# Mutating a minibinder against an Arm DNA-binding domain-containing protein

The target was an Arm DNA-binding domain-containing protein from Pseudomonadota.

Target sequence: MLTNLALKALKPEPKPYKKSDGGGLFILVEANGSKLWRFTYRHKGKQKLLSGGRFPQVSLVEARAWREMMKHQLALGLDPSEERRKEAEATSVGEGSSFEDVAREWLEARMLS

Starting minibinder: PSKEELRRAAREFLELMKMIKAGDEDVDLKRFRELYAILTMDPKVARIANRAAFNGLKDPEKIYREAEEALQ

The predicted pose of the binder on its target:
């Protein structure tokens, strides 16, 4: 298990290396000194990888929360990579052109209230 | 889950997201996952929760405002 102290102490090496936090979450330390969150998982027999942002901008507790949400998507039978792509595609079609989709979702959510 | 259960779960989930974004290392991540699981059971609310999964850690204030409006 990683700690904030351990993360701050990680130094770049000539070859990139990784340190695990368990449950598929790890930090990748690149030679240029970047510390990148990654989540690895298997889905339908394929090994897959998601990027989770940079440490320290994404903190240890934030990365762990993100892992928990990804693990739950897997438990539902969803592929987190596909779900991210779908969300990014909706956002990209999004702000000016997908206002109807966002508005419809907000109206449906308000009807729940 | 009932609408009231979903509303309570959404509010608690968003409070935990605020604490997580603030770097609160004492946040109960087991409870966080339980709340996420509840929110994913209803298709209408699941979309807000999934937006949080992929965007909310970057801008939790926006997600909080959207969820508050949705629960009114």
């Amino acid at each position: 298990m990683l700690t904030n102290l351990a993360l701050k102490a990680l130094k770049p090496e000539p070859k990139p290396y990784k340190k695990s936090d368990g449950g598929g979450l790890f930090i990748l330390v690149e030679a240029n000194g970047s510390k990148l969150w990654r989540f690895t998982y298997r889905h339908k027999g394929k090994q897959k990888l998601l990027s989770g942002g940079r440490f320290p901008q994404v903190s240890l507790v934030e990365a762990r929360a993100w892992r928990e949400m990804m693990k739950h998507q897997l438990a539902l039978g969803l592929d987190p990579s596909e779900e991210r792509r779908k969300e990014a595609e909706a956002t990209s079609v999004g702000e000016g052109s997908s206002f109807e989709d966002v508005a419809r979702e907000w109206l449906e959510a308000r009807m729940l209230s | 889950p009932s609408k009231e259960e979903l509303r309570r779960a959404a509010r608690e989930f968003l409070e935990l997201m605020k604490m997580i974004k603030a770097g609160d290392e004492d946040v109960d991540l087991k409870r966080f996952r339980e709340l996420y699981a509840i929110l994913t059971m209803d298709p209408k609310v699941a979309r807000i929760a999934n937006r949080a999964a992929f965007n909310g850690l970057k801008d939790p204030e926006k997600i909080y405002r959207e969820a508050e409006e949705a629960l009114q």

All structures and binding changes here were predicted by a computational model, and none was measured.

## 1. Phe32Glu

Predicted effect on affinity, Phe32Glu: strongly detrimental. In the starting design, the first template, Phe32 on binder helix 2 lay against the target's Ala65 and Met69. Glutamate kept only Ala65. A carboxylate is costly to bury and probably made a poor cover for this nonpolar patch.

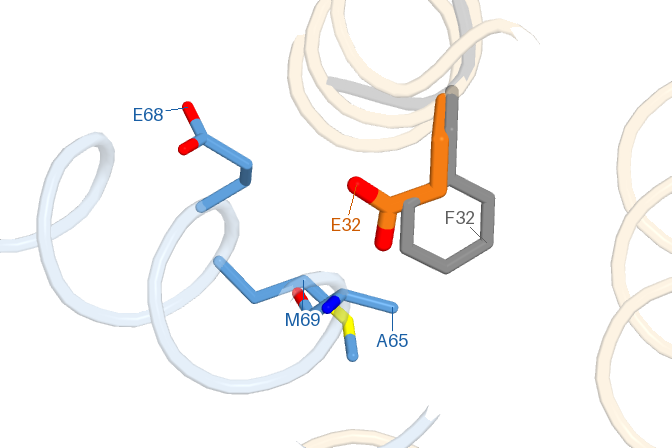
Phe32Glu near target Ala65, Glu68 and Met69, with the old binder overlaid on the new pose, the old side chain gray, the new one orange and target residues blue. The close-ups each come from a single predicted structure, whose polar contacts are dashed; the text goes by what most predictions agree on, which may be fewer bonds.

## 2. Lys21Tyr

Scored the Lys21Tyr mutant; predicted verdict inconsequential. Lys21, on binder helix 1, had formed a salt bridge with the target's Glu62, and tyrosine rested against that residue instead. Either the charge pair contributed little or the ring made up for it. The template kept lysine.

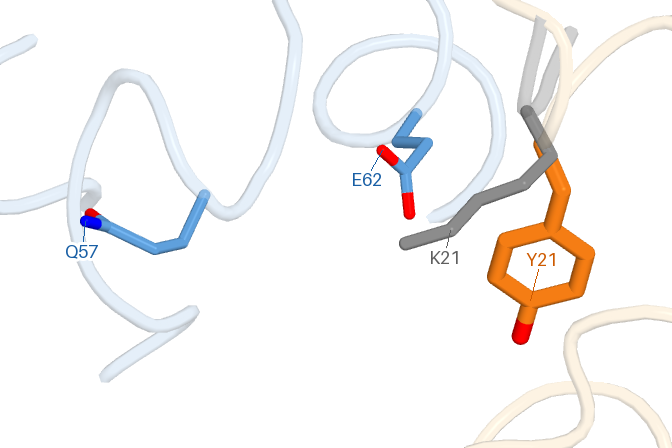
Lys21Tyr with target Gln57 and Glu62.

## 3. Arg33Leu

Carrying Arg33Leu, the binder formed a far weaker predicted interaction than the template did. Arg33, on helix 2, had lain along the target's Glu68 and Lys71, forming a salt bridge with the glutamate despite the lysine's nearby positive charge. Leucine touched only Glu68 and could not pair with its charge, a likely cause of the drop. The binder also moved, making new contacts with target Gln73 and Glu62 but losing Ala37's contact with target His72 and Arg47's salt bridge to target Glu105.

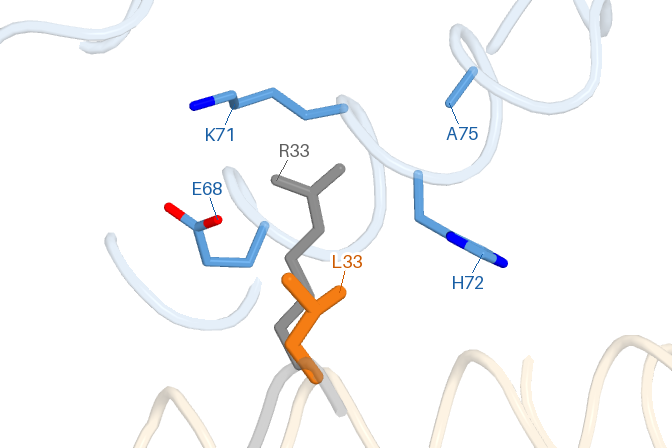
Arg33Leu with target Glu68, Lys71, His72 and Ala75.

## 4. Asn50Ser

Bearing Asn50Ser, the binder was predicted to bind with about unchanged strength. At this helix 3 position, both side chains only grazed the target's Gln73. The binder repositioned and again lost the salt bridge from its Arg47 to target Glu105, which suggested that this pair was dispensable. Asparagine stayed.

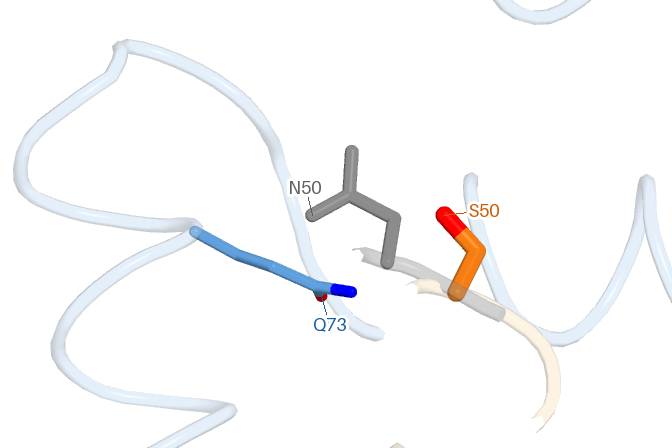
Asn50Ser with target Gln73.

## 5. Phe54His

Expected effect on affinity, Phe54His: beneficial. Phe54, on binder helix 3, had sat among the target's Met70, Gln73, Glu83, Arg84 and Glu87, a largely polar group. Histidine filled the same site and hydrogen-bonded to Gln73, so a ring with polar nitrogens appeared to suit it better.

Elsewhere, binder Asn50 gained hydrogen bonds to target Gln73 and the Glu83 backbone, and binder Leu57 met target Glu62. This mutant became the template.

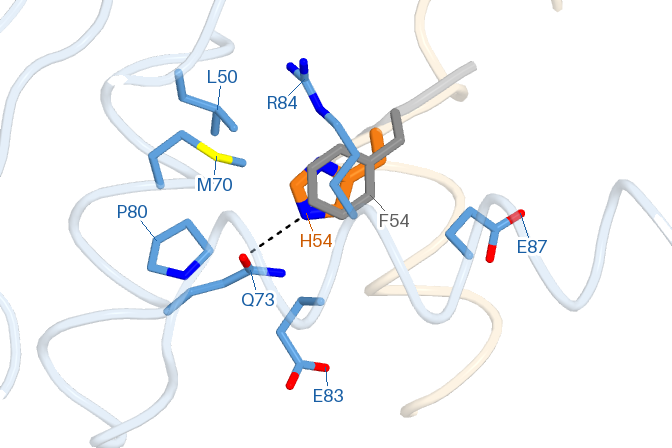
Phe54His with target residues including Met70, Gln73, Glu83, Arg84 and Glu87.

## 6. Arg33Tyr

Scored Arg33Tyr on the new template; predicted verdict strongly detrimental. Tyrosine leaned on the target's Glu68 and His72 but gave up the salt bridge and the Lys71 contact. Binder Thr40 also lost touch with target Leu76, and binder Asn55 lost a hydrogen bond to target Glu87. Neither leucine nor tyrosine had replaced arginine adequately, pointing to a need for positive charge opposite Glu68.

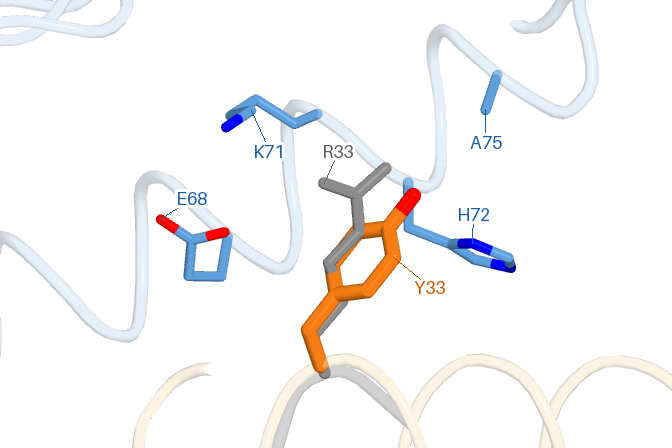
Arg33Tyr with target Glu68, Lys71, His72 and Ala75.

## 7. Ala53Met

With Ala53Met, the modelled interaction was weaker than the template's. Ala53, on binder helix 3, had touched the target's Met69, and methionine reached Trp66 as well. The binder shifted and picked up contacts with target Glu105, Trp106 and Ser113. However, its Asn50 lost the bonds to target Gln73 and Glu83, and its His54 left target Met70. The added surface apparently did not repay that disruption.

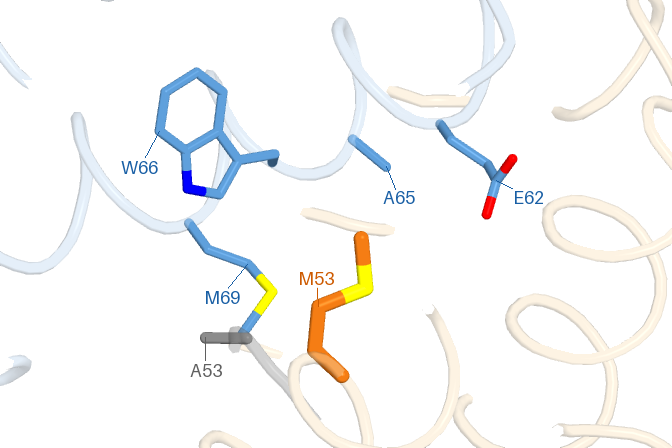
Ala53Met near target Glu62, Ala65, Trp66 and Met69, with the old binder overlaid on the new pose.

## 8. Ala53Ser

Bearing Ala53Ser, the binder was expected to bind less strongly. Serine still met the target's Met69, but the binder moved, and its Thr40, Asn50 and His54 parted from target Leu76, the Glu83 backbone and Met70, respectively. Even a small side chain could therefore unsettle this site, perhaps because a hydroxyl was a poor neighbor for methionine.

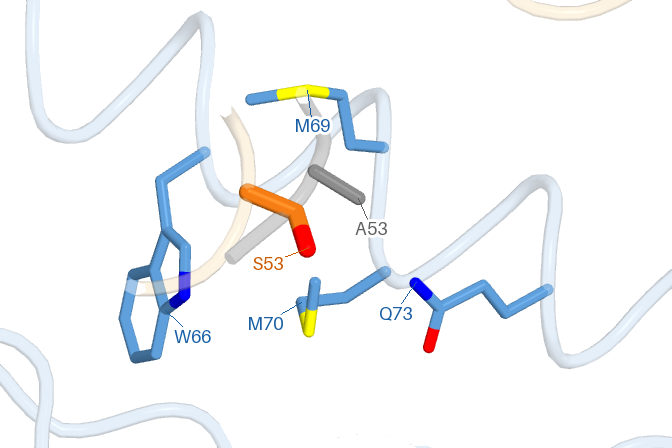
Ala53Ser with target Trp66, Met69, Met70 and Gln73.

## 9. Val45Ala

Predicted effect on affinity, Val45Ala: detrimental. Neither residue at this helix 3 position made lasting contact with the target. Even so, the binder shifted, its Thr40 left target Leu76, and its Asn50 lost the bonds to target Gln73 and Glu83. Valine may have braced the binder's own fold, though the contacts did not establish this.

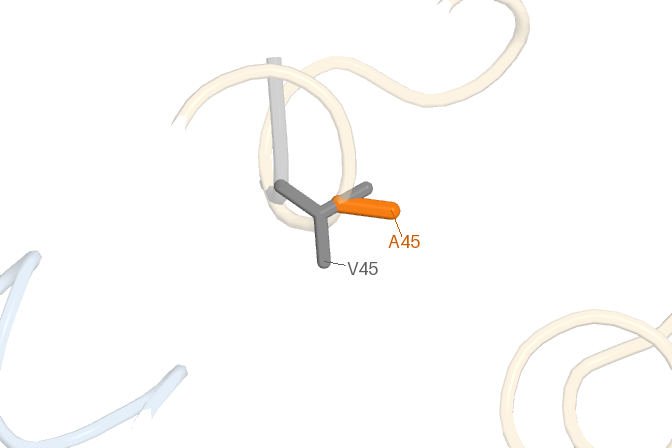
Val45Ala, with the old binder overlaid on the new pose and no target residue near enough to draw.

## 10. Ala53Phe

Scored the Ala53Phe mutant; computed verdict inconsequential. Where alanine had touched only the target's Met69, the ring spread across Ala65, Trp66 and Met69. The binder moved, gaining contacts with target Val61, Glu105 and Trp106 while losing Thr40's contact with target Leu76 and Asn50's bonds to target Gln73 and Glu83. Broad aromatic packing plausibly offset those losses, so bulk alone was no barrier here. The template kept alanine.

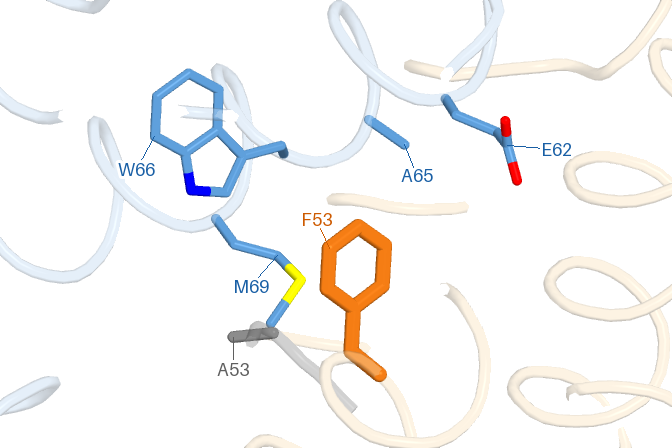
Ala53Phe near target Glu62, Ala65, Trp66 and Met69, with the old binder overlaid on the new pose.

## 11. Glu69Asp

Carrying Glu69Asp, the binder formed a predicted interaction that roughly matched the template's. This position on binder helix 4 had no persistent target contact before or after. Shortening the side chain while keeping its charge apparently disturbed little, and the mutation was not adopted.

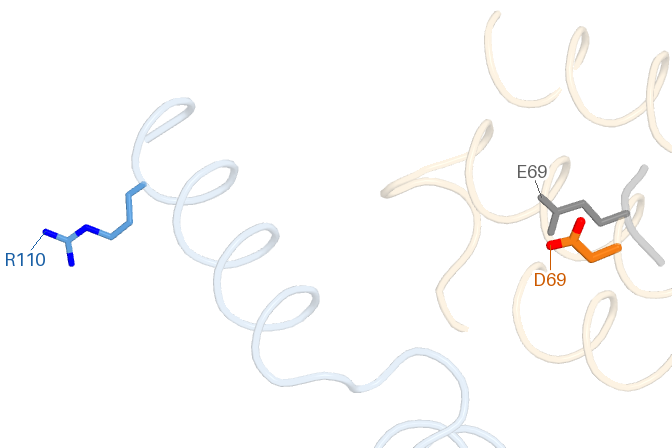
Glu69Asp with target Arg110.

## 12. Thr40Asp

Bearing Thr40Asp, the binder was predicted to bind far less strongly. Thr40, on helix 2, had hydrogen-bonded to the target's His72 while fitting snugly against His72 and Leu76. Aspartate preserved the bond but lost the packing, probably because it put a charge where threonine had offered a methyl group. Binder Ala37 also left target His72, and binder Asn50 and Asn55 lost their bonds to target Glu83 and Glu87, respectively.

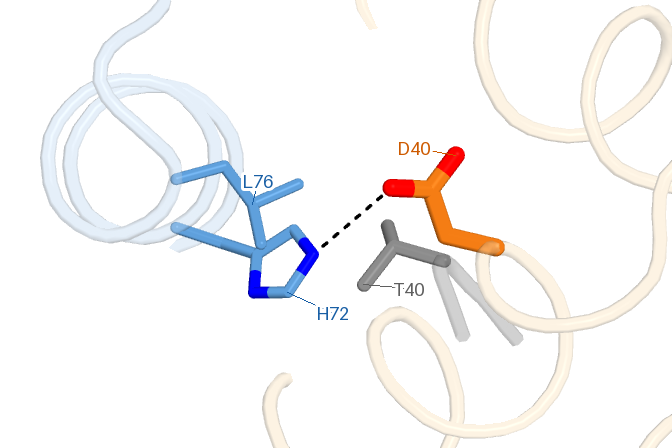
Thr40Asp with target His72 and Leu76.

## 13. Tyr36Met

Expected effect on affinity, Tyr36Met: strongly detrimental. Tyr36, on binder helix 2, had lain against the target's Met69 and His72 and hydrogen-bonded to Gln73. Methionine touched Glu68, Met69 and His72 but made no such bond. Binder Arg33 and Ala37 lost their packing against target Glu68 and His72, and binder Asn50 lost its bond to the target backbone. Tyrosine's rigid ring and polar tip may both have mattered.

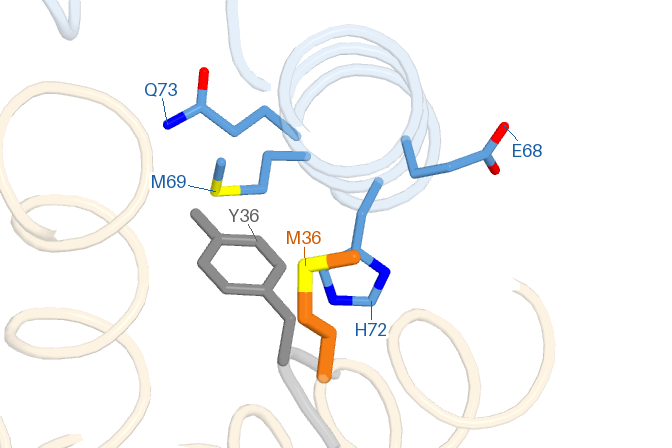
Tyr36Met with target Glu68, Met69, His72 and Gln73.

## 14. Ala53Glu

Scored the Ala53Glu mutant; predicted verdict strongly detrimental. Like alanine, glutamate touched the target's Met69, but it brought a charge to a nonpolar spot and found no salt-bridge partner. The binder shifted, its His54 lost both target Met70 and the bond to Gln73, and its Thr40 left target Leu76. A new contact between binder Ile63 and target Phe99 evidently did not compensate.

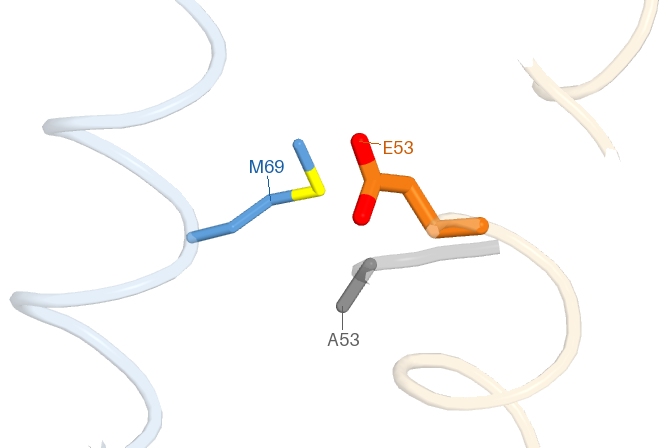
Ala53Glu near target Met69, with the old binder overlaid on the new pose.

## 15. Ala70Gly

With Ala70Gly, the computed interaction fell below that of the template. Neither residue, near the end of binder helix 4, stayed in contact with the target. The binder nonetheless moved, separating its Thr40 from target Leu76 and its Asn50 from the target's Glu83 backbone. Glycine tends to destabilize helices, which offered a possible indirect cause.

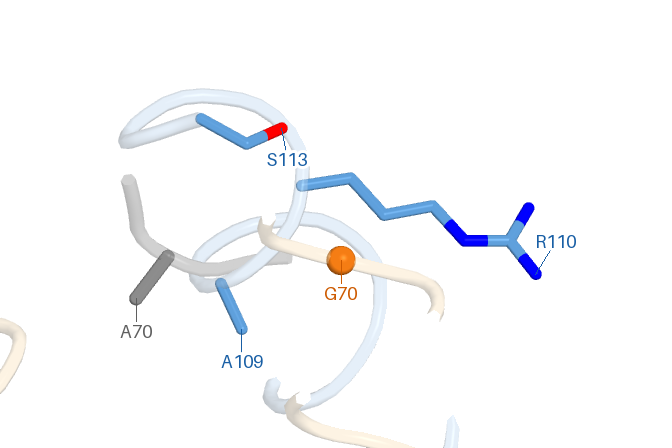
Ala70Gly near target Ala109, Arg110 and Ser113, with the old binder overlaid on the new pose.

## 16. Phe32Leu

Bearing Phe32Leu, the binder was expected to bind less strongly. Leucine kept the target's Ala65 but, like glutamate, lost Met69. As the binder resettled, its Phe13 and Met17 met target Met69 instead, while its Ile20, Thr40 and Asn50 parted from target Ala65, Leu76 and Glu83, respectively. Nonpolar character alone seemed insufficient, and the ring's reach probably counted too.

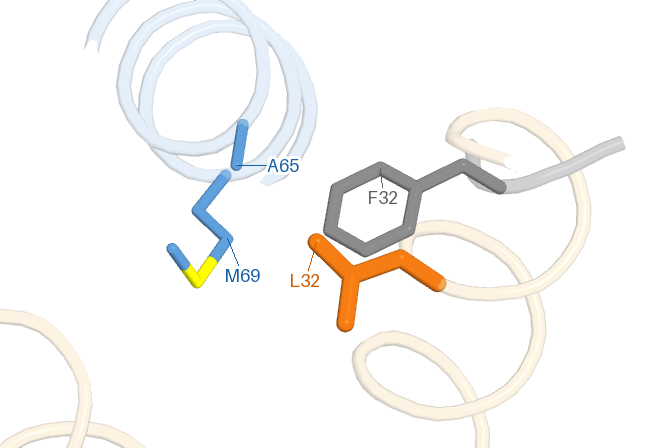
Phe32Leu with target Ala65 and Met69.

## 17. Ala53Leu

Predicted effect on affinity, Ala53Leu: strongly detrimental. Leucine touched only the target's Met69, as alanine had. The binder shifted, with its Thr40 leaving target Leu76 and its Asn50 losing the bonds to target Gln73 and Glu83. Phenylalanine had incurred the same losses but covered more of the target. The branched side chain seemed to displace the binder without offering anything in return.

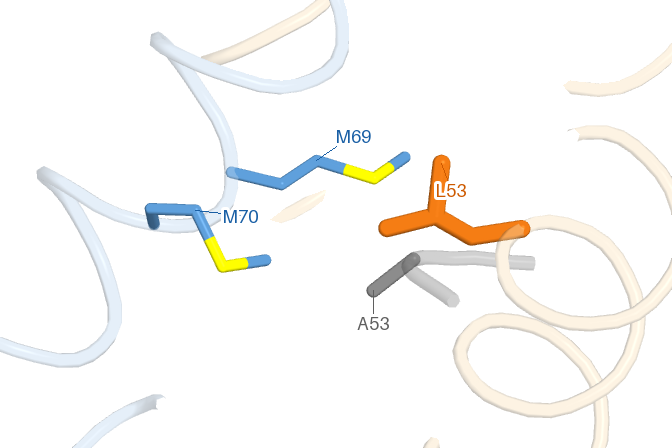
Ala53Leu near target Met69 and Met70, with the old binder overlaid on the new pose.

## 18. Glu68Met

Scored the Glu68Met mutant; predicted verdict beneficial. Position 68 on binder helix 4 made no stable target contact as either residue. Elsewhere, binder His54 gained contact with target Pro80, and binder Leu57 left target Glu62. These changes did not clearly explain the gain, which may have arisen indirectly through the binder's fold or its reduced negative charge. This mutant became the template, with His54 retained.

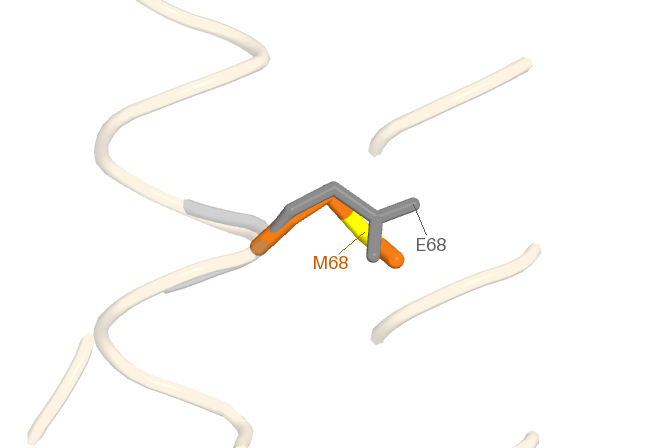
Glu68Met, with no target residue near enough to draw.

## 19. Ala37Asn

Carrying Ala37Asn, the binder formed a weaker predicted interaction than the template did. Ala37, on helix 2, had rested against the target's His72. Asparagine kept that contact and added a hydrogen bond to the same residue, so the contacts alone did not account for the decline. The cost of stripping water from the amide, or asparagine's poorer fit in a helix, may have outweighed the bond. Alanine stayed.

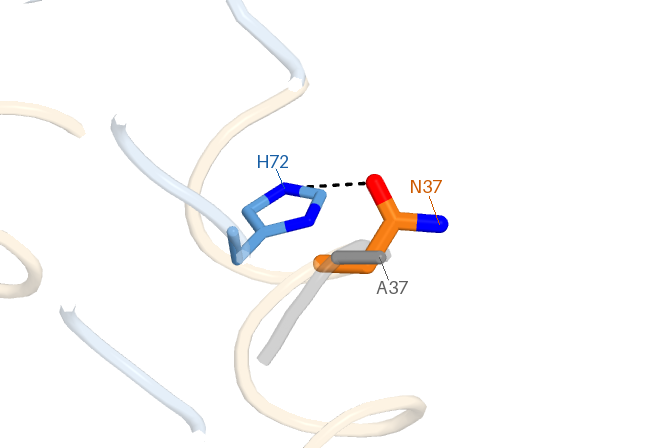
Ala37Asn with target His72.

## The final design

The best design was Phe54His+Glu68Met. It was predicted to bind far better than the starting design, and its interface was modelled with confidence.

Final sequence: PSKEELRRAAREFLELMKMIKAGDEDVDLKRFRELYAILTMDPKVARIANRAAHNGLKDPEKIYREAMEALQ

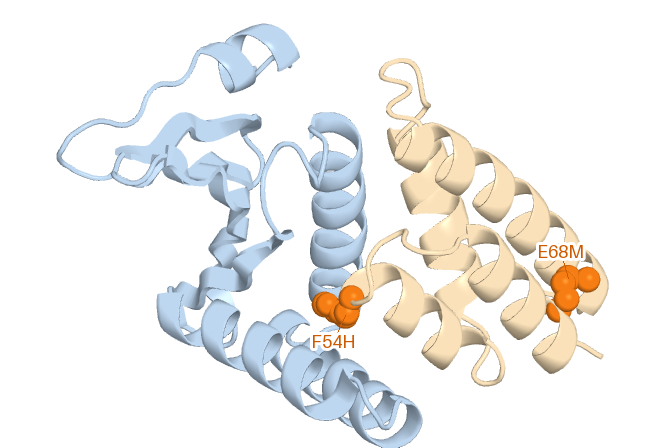
The whole final complex, with the target pale blue, the binder pale orange and the side chains of Phe54His+Glu68Met as orange spheres.

## What this target wants from a binder

The predictions favored a binder that covered the target helix running from Val61 to Leu76, chiefly with helix 2. That called for a large aromatic at binder position 32 over target Ala65 and Met69, and tyrosine at 36 to reach target Gln73. It also called for arginine at 33 opposite target Glu68, alanine at 37 against target His72, and threonine at 40 to combine a hydrogen bond to His72 with packing against Leu76. Binder Ile20 and Leu29 added nonpolar cover around target Ala65, though neither was varied.

On helix 3, the predictions favored a polar ring at 54. In the final model, His54 sat among the target's Met70, Pro80, Glu83, Arg84 and Glu87 and hydrogen-bonded to Gln73 and the Pro80 backbone. Binder Asn50 also bonded to target Gln73, and the untested Arg51 paired with target Glu87. Binder position 53 did best with alanine or phenylalanine against target Met69. Away from the interface, the model preferred binder Val45, Met68 and Ala70 to the alternatives tried.

The predictions argued against acidic side chains at binder positions 32, 40 and 53, uncharged replacements for Arg33, and trading the rings at 32 and 36 for aliphatic chains. They also disfavored serine, methionine and especially leucine at 53. An added contact or hydrogen bond did not by itself ensure stronger predicted binding.